User: The target is serine O-acetyltransferase from Bacteroides, an enzyme of cysteine biosynthesis.

Its sequence is: MCSYRGGGVNIHHGWGTIVLAERIGENFSVYQNVTVGYGKDGKPSIGNHVSIYSGAVVFGGITIGDHVRIAANTVVRTDIPPHSLVYGNPAVIVH

The starting binder is a nanobody: QVQLQESGGGLVQAGGSLRLSCKASGIDISDYLMTWYRQAPGKERELVALIFFFGFTRTVDSVKGRFTISRDNVQNTVYLEMNNLKPEDTAVYYCNAVDYDTNGSYWGQGTQVTVSS

Where does it sit?

Model: It covers strands bearing the target's Ile18, Thr35, Val57 and Phe59, along with loops carrying Lys40, Arg77 and Asn89. All structures and binding effects here are computed, not measured. Numbering runs sequentially along each chain, with no antibody scheme. Each variant is built on and compared with the best design so far, the incumbent.

User: What does the binder swap Arg58 to Ser do in CDR2?

Model: It ranks worse. Arg58 lies against the target's Ile18 and hydrogen-bonds to Thr35 and the Gly16 backbone. Serine only grazes Ile18 and Thr35, probably because it is too short to span these partners.

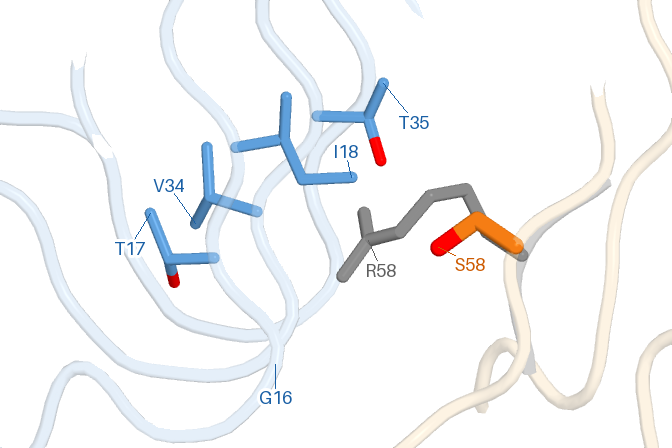
Arg58 to Ser, with the old side chain gray, the new one orange, and target residues including Gly16, Ile18 and Thr35 blue. The close-ups each come from a single predicted structure, whose polar contacts are dashed; a bond that most other predictions lack is treated as absent in the text.

User: And Asn96 to Glu, in CDR3?

Model: The predicted effect is strongly negative. Asn96 hydrogen-bonds to the target's Asn89, while the variant cannot be placed reliably. Glutamate is longer, charged and unable to donate a hydrogen bond, any of which might spoil that pairing.

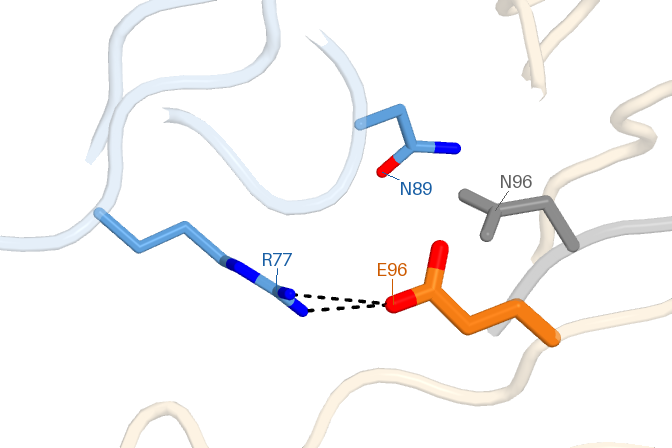
Asn96 to Glu, with target Arg77 and Asn89.

User: What about Arg58 to Ser together with Tyr100 to Met in CDR3?

Model: The pair ranks far worse, with no dependable binding geometry. In the incumbent, Tyr100 touches the target's Gly39, Lys40 and Phe59 and makes a backbone hydrogen bond to Arg77. The serine swap is already unfavorable alone, and methionine may add to the cost.

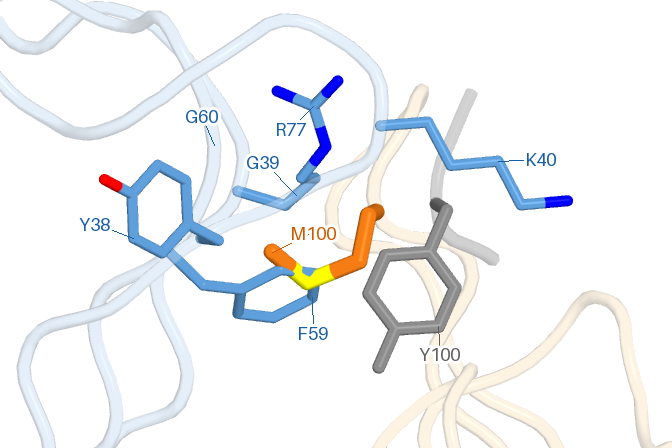
Tyr100 to Met, overlaid on the incumbent's pose, with target Gly39, Lys40, Phe59 and Arg77.

User: How do Leu33 to Phe in CDR1 and Asn96 to His fare?

Model: They are expected to hurt badly. Leu33 normally meets the target's Phe59, and Asn96 its Asn89. Rings may crowd these spots, but the variant's placement is too uncertain to tell.

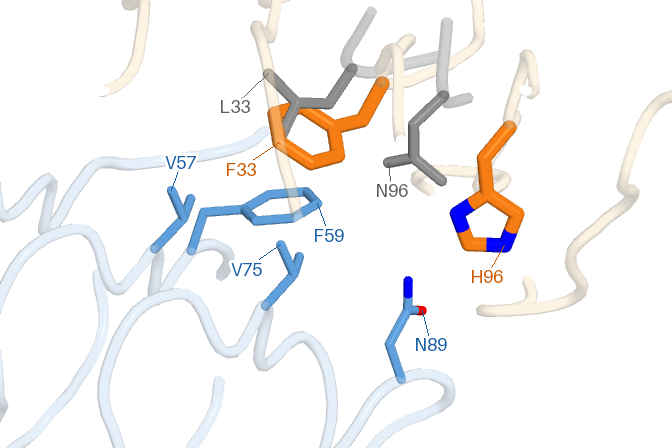
Leu33 to Phe and Asn96 to His, with target Val57, Phe59, Val75 and Asn89.

User: Suppose Phe54 to Asp and Arg58 to Asn in CDR2 join Val98 to Ala and Ser105 to Thr in CDR3?

Model: That variant ranks worse. Asn58 and Thr105 preserve their predecessors' contacts, and Asp54 gains a hydrogen bond to the target's Tyr38. However, Ala98 hardly reaches the target's Phe59 and Val75, which valine covers, and the binder's Tyr100 leaves target Lys40. Lost hydrophobic packing is a plausible cause, though no swap is isolated.

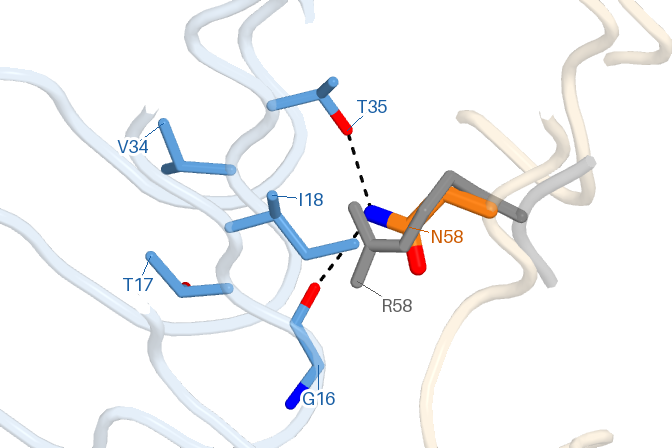
Arg58 to Asn, with target Gly16, Ile18 and Thr35.

User: What about Phe52 to Tyr, in CDR2?

Model: It is predicted to be very harmful. Phe52 rests on the target's Thr35 and Phe59, and with tyrosine no trustworthy complex emerges. The added hydroxyl may lack room or a polar partner there.

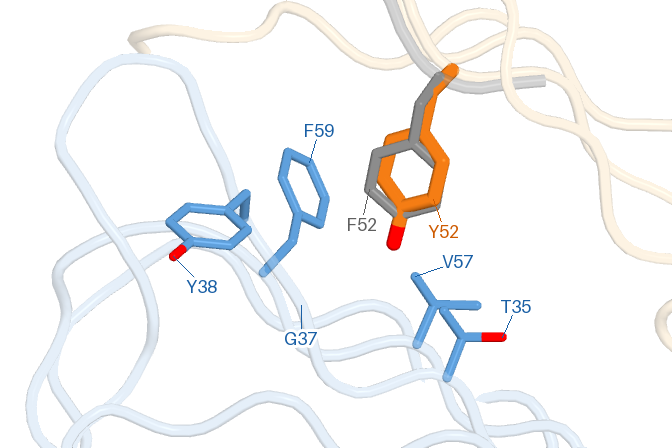
Phe52 to Tyr, with target Thr35, Val57 and Phe59.

User: And Arg58 to Leu with Asn103 to Arg in CDR3?

Model: These rank far worse, leaving the binder's position unresolved. Leucine cannot reproduce arginine's hydrogen bonds to the target's Gly16 and Thr35. Asn103 sits against the target's Thr78, where arginine might be repelled by neighboring Arg77. Either swap could be responsible.

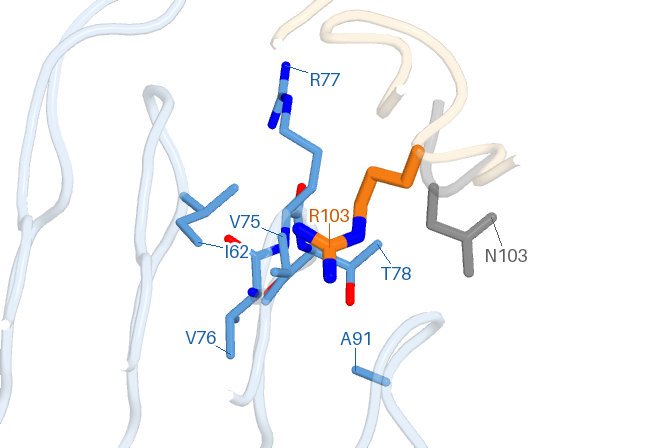
Asn103 to Arg, overlaid on the incumbent's pose, with target Arg77, Thr78 and Ala91.

User: What does Leu33 to Phe do alone?

Model: Its predicted effect is strongly negative. The ring keeps contact with the target's Phe59 and adds Val57, but the binder's Leu50 loses Val57 and its Val98 loses Phe59. The extra bulk seems to displace its neighbors, and a new hydrogen bond from binder Arg58 to the target's Val34 backbone does not compensate.

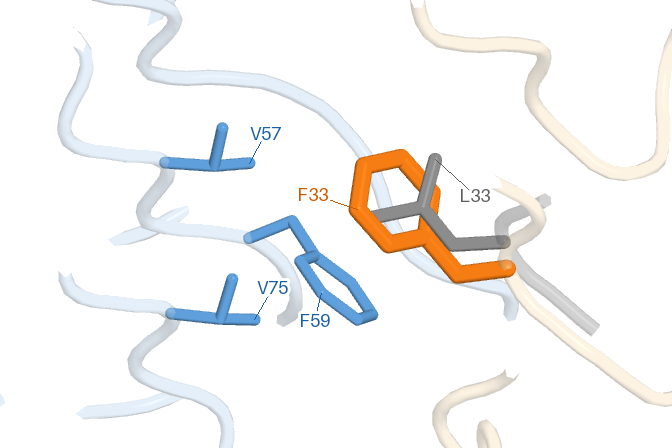
Leu33 to Phe, with target Val57, Phe59 and Val75.

User: How about Val98 to Arg?

Model: It is expected to hurt greatly. Valine nestles against the target's Phe59 and Val75, whereas the variant has no convincing docked arrangement. A long, charged side chain probably suits this greasy patch poorly, especially with the target's Arg77 nearby.

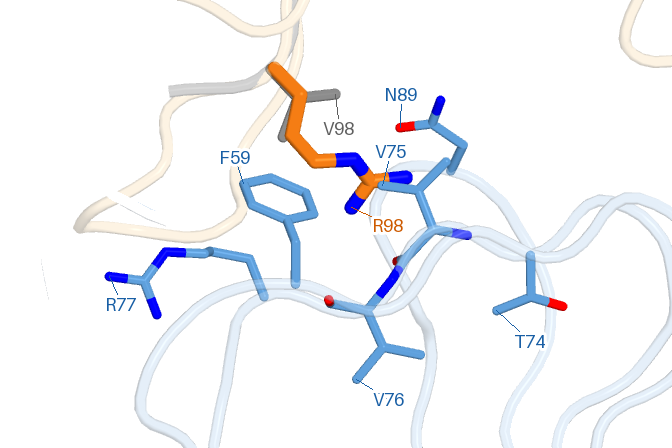
Val98 to Arg, overlaid on the incumbent's pose, with target Phe59, Val75 and Arg77.

User: And Leu50 to Gly, in CDR2?

Model: That ranks far worse. Leu50 contacts the target's Val57, and without its side chain the binder cannot be positioned with confidence. Glycine may leave a cavity or loosen the support for CDR2.

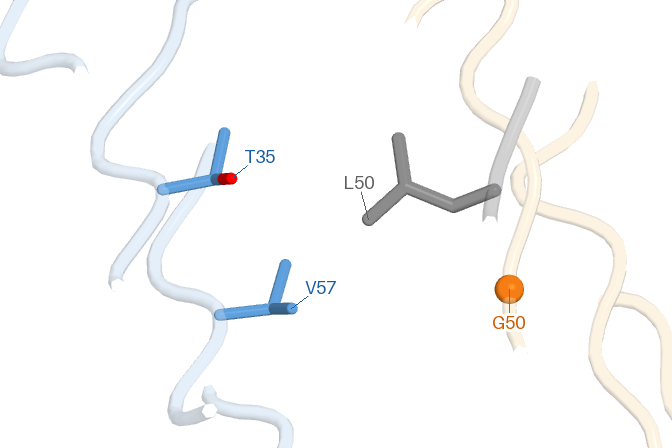
Leu50 to Gly, with target Thr35 and Val57.

User: What happens with Asp31 to Gly in CDR1 plus Arg58 to Ile?

Model: The combination is predicted to be very harmful. It removes the side chains that form a salt bridge with the target's Lys40 and hydrogen bonds with Gly16 and Thr35. The resulting structure is uncertain, and the two losses cannot be separated.

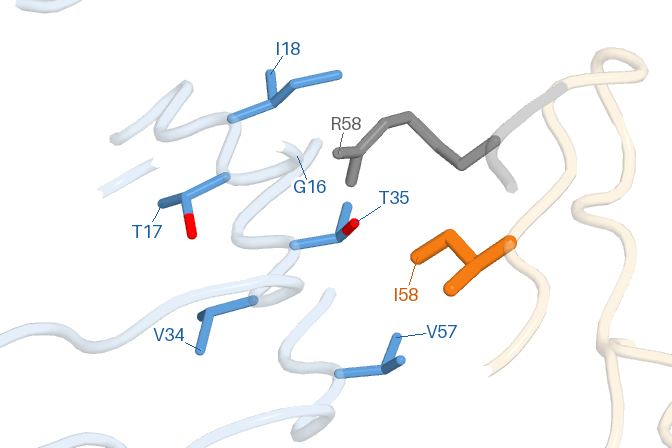
Arg58 to Ile, with target Gly16, Ile18 and Thr35.

User: And Asp31 to Leu with Phe53 to Ile in CDR2?

Model: The predicted effect is negative. Leu31 gives up the salt bridge to the target's Lys40 and finds no lasting partner, while Ile53 keeps Lys40 but loses Gly39. The binder's Phe54 picks up both residues and its Tyr37 hydrogen-bonds to target Asn89, apparently without making up the difference.

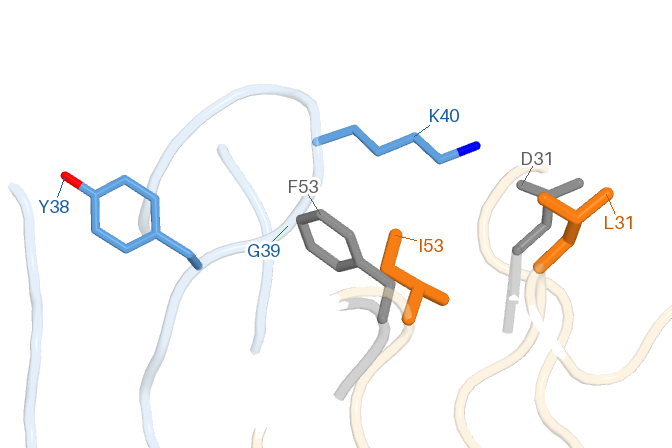
Phe53 to Ile and Asp31 to Leu, with target Tyr38, Gly39 and Lys40.

User: What about Ser30 to Val, Phe56 to Tyr, Arg58 to Lys and Ser105 to Val, spanning all three CDRs?

Model: This variant ranks far worse. Val105 stays against the target's Asn89 and Pro90 but lacks serine's hydrogen bond to Asn89. Lys58 bonds to the target's Gly16, Val34 and Thr35 while ceding Ile18 to the binder's Tyr56. Position 30 only brushes target Lys40 either way. The missing Asn89 bond may matter, but the contacts do not clearly explain so large a drop.

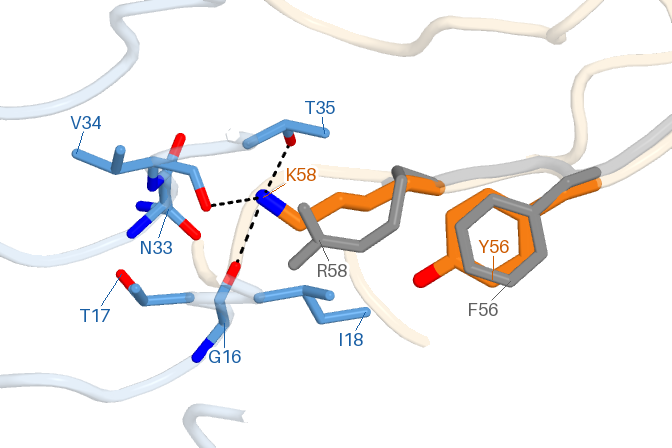
Arg58 to Lys and Phe56 to Tyr, with target Gly16, Ile18, Val34 and Thr35.

User: How does Asp99 to Pro fare, in CDR3?

Model: It is predicted to be helpful, and this variant becomes the incumbent. Both residues merely skim the target's Phe59 and Arg77, and the binder's Tyr100 loses contact with target Lys40, so contacts do not explain the gain. Proline restricts the backbone and may hold the loop in a useful shape.

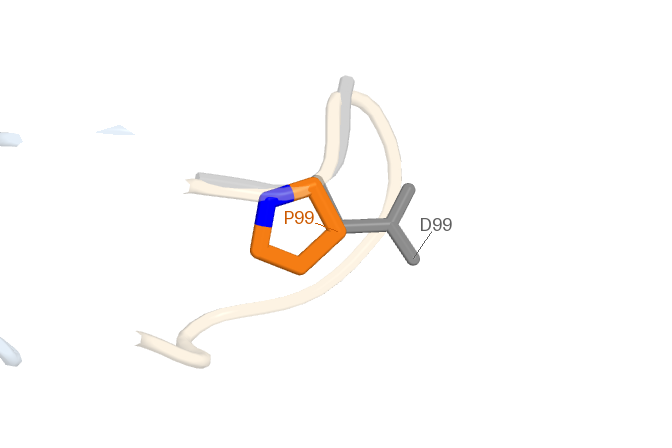
Asp99 to Pro, with no target residue near enough to draw.

User: And Arg58 to Asn with Tyr100 to Asp?

Model: Together they rank better, and both join Pro99 in the incumbent. Asn58 retains arginine's contacts with the target's Gly16, Ile18 and Thr35. Asp100 gives up target Phe59 and approaches the like-charged Asp41, but adds a salt bridge to Arg77 and a hydrogen bond to the Lys40 backbone.

Elsewhere, the binder's Phe53 and Phe56 reach target Phe59 and Ile18 respectively, and its Asn103 trades a bond to the target's Ala91 backbone for one to Arg77's. Charge pairing is a plausible explanation, although neither swap appears alone.

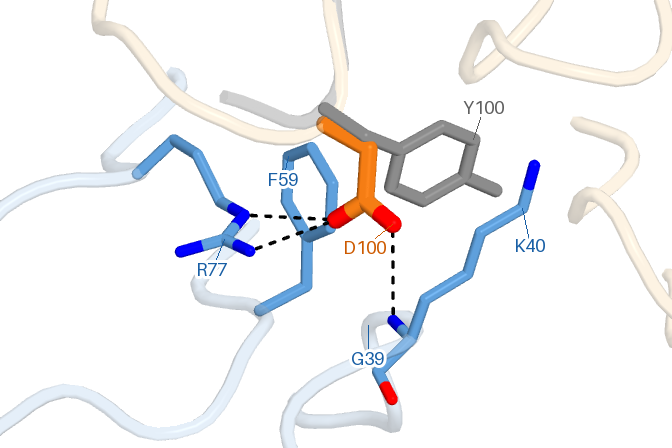
Tyr100 to Asp, with target Gly39, Lys40, Phe59 and Arg77.

User: From there, what does Asn58 to Gly do?

Model: It is expected to hurt. The contacts with the target's Gly16, Ile18 and Thr35 vanish, and the binder's Leu50 slips off target Val57. As with serine, the residue seems too small to bridge this spot, so Asn58 stays.

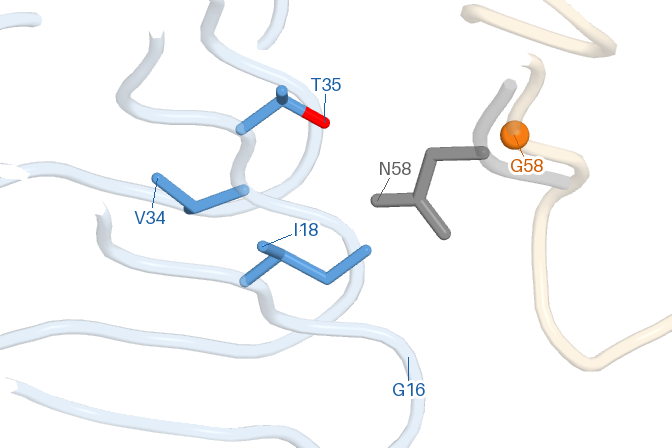
Asn58 to Gly, with target Gly16, Ile18 and Thr35.

User: What about Asp31 to Gln, Asn96 to Gln, Asp100 to Leu and Asn103 to Asp?

Model: The predicted effect is strongly negative, with no reliable fit to inspect. The swaps remove the acids paired with the target's Lys40 and Arg77, lengthen the partner of Asn89, and replace an amide bonded to the Arg77 and Thr78 backbones. Any of these could contribute.

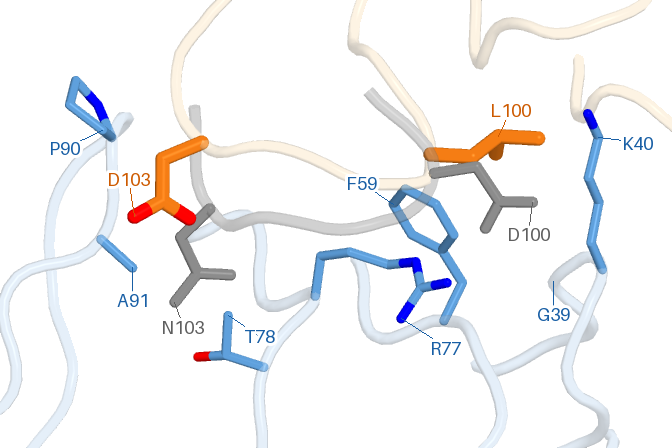
Asp100 to Leu and Asn103 to Asp, with target Lys40, Arg77, Thr78 and Ala91.

User: And Phe53 to Pro, Phe54 to Asn and Thr57 to Ile in CDR2, with Gly104 to Ala in CDR3?

Model: The predicted effect is positive, and all four are carried forward. Pro53 drops phenylalanine's contacts with the target's Gly39 and Phe59, position 54 grazes Tyr38 instead of Lys40, and positions 57 and 104 have no persistent partner before or after.

The binder's Leu33 takes over target Val57 from Leu50, its Asn103 gains a hydrogen bond to target Thr78 but stops leaning on Arg77, and its Asp31 loses the salt bridge. These mixed changes do not explain the gain, which may come from loop shape.

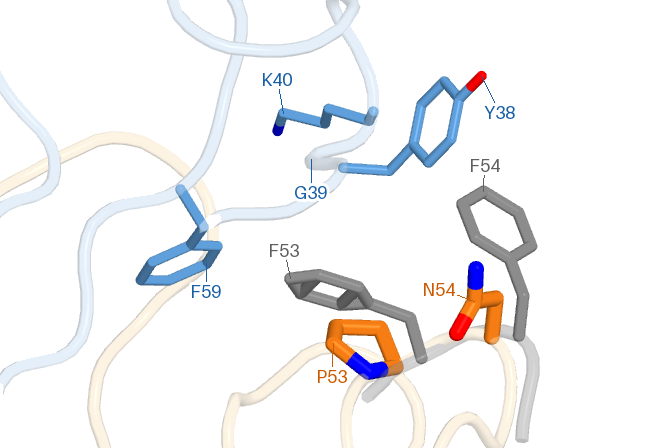
Phe53 to Pro and Phe54 to Asn, with target Tyr38, Gly39, Lys40 and Phe59.

User: How do Leu33 to Val and Asn58 to Asp compare with that incumbent?

Model: They rank far worse, and no binding mode is well defined. Valine may fall short of the target's Val57 and Phe59, which leucine reaches. Aspartate cannot donate asparagine's hydrogen bond to the target's Gly16 backbone. Their separate effects are unknown.

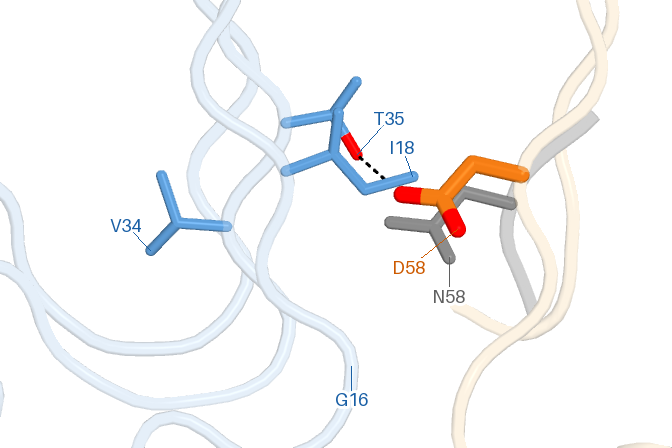
Asn58 to Asp, with target Gly16, Ile18 and Thr35.

User: Which design is best overall?

Model: The one carrying Phe53 to Pro, Phe54 to Asn, Thr57 to Ile, Arg58 to Asn, Asp99 to Pro, Tyr100 to Asp and Gly104 to Ala. It ranks far better than the start, and its interface is confidently predicted.

Its sequence is: QVQLQESGGGLVQAGGSLRLSCKASGIDISDYLMTWYRQAPGKERELVALIFPNGFINTVDSVKGRFTISRDNVQNTVYLEMNNLKPEDTAVYYCNAVPDDTNASYWGQGTQVTVSS

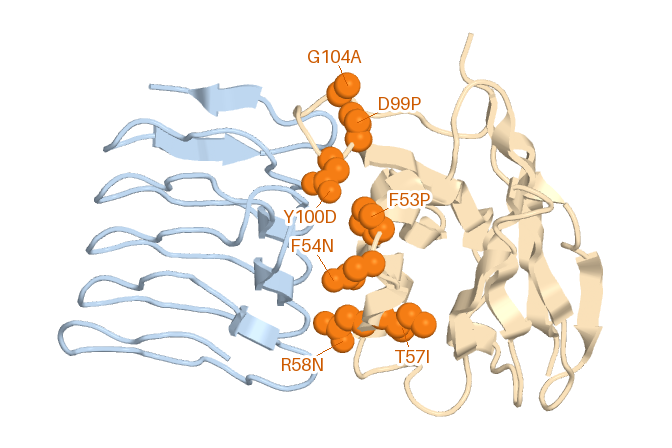
The whole final complex, with the target pale blue, the binder pale orange, and side chains that differ from the start as orange spheres.

User: What does this target want from a binder?

Model: The predictions favor a closely fitted hydrophobic center, with the binder's Leu33, Phe52 and Val98 covering the target's Val57, Phe59 and Val75. They also favor keeping the binder's Leu50, although its direct contact is absent from the best design.

Around that center, they favor polar side chains of suitable reach. Binder position 58 suits a hydrogen-bond donor such as asparagine or arginine, spanning target Gly16, Ile18 and Thr35. The binder's Asn96, Ser105 and framework Tyr37 and Trp107 bond to target Asn89, while its Asp100 and Asn103 engage the Arg77 loop. Framework Leu47, Val60 and Asp61 add contacts that no swap tests. Proline is favored at 99, whereas the other retained swaps are supported only in groups.

The predictions argue against a larger ring at 33, an added hydroxyl at 52, glutamate at 96, arginine at 98, and stripping down the side chain at 50 or 58.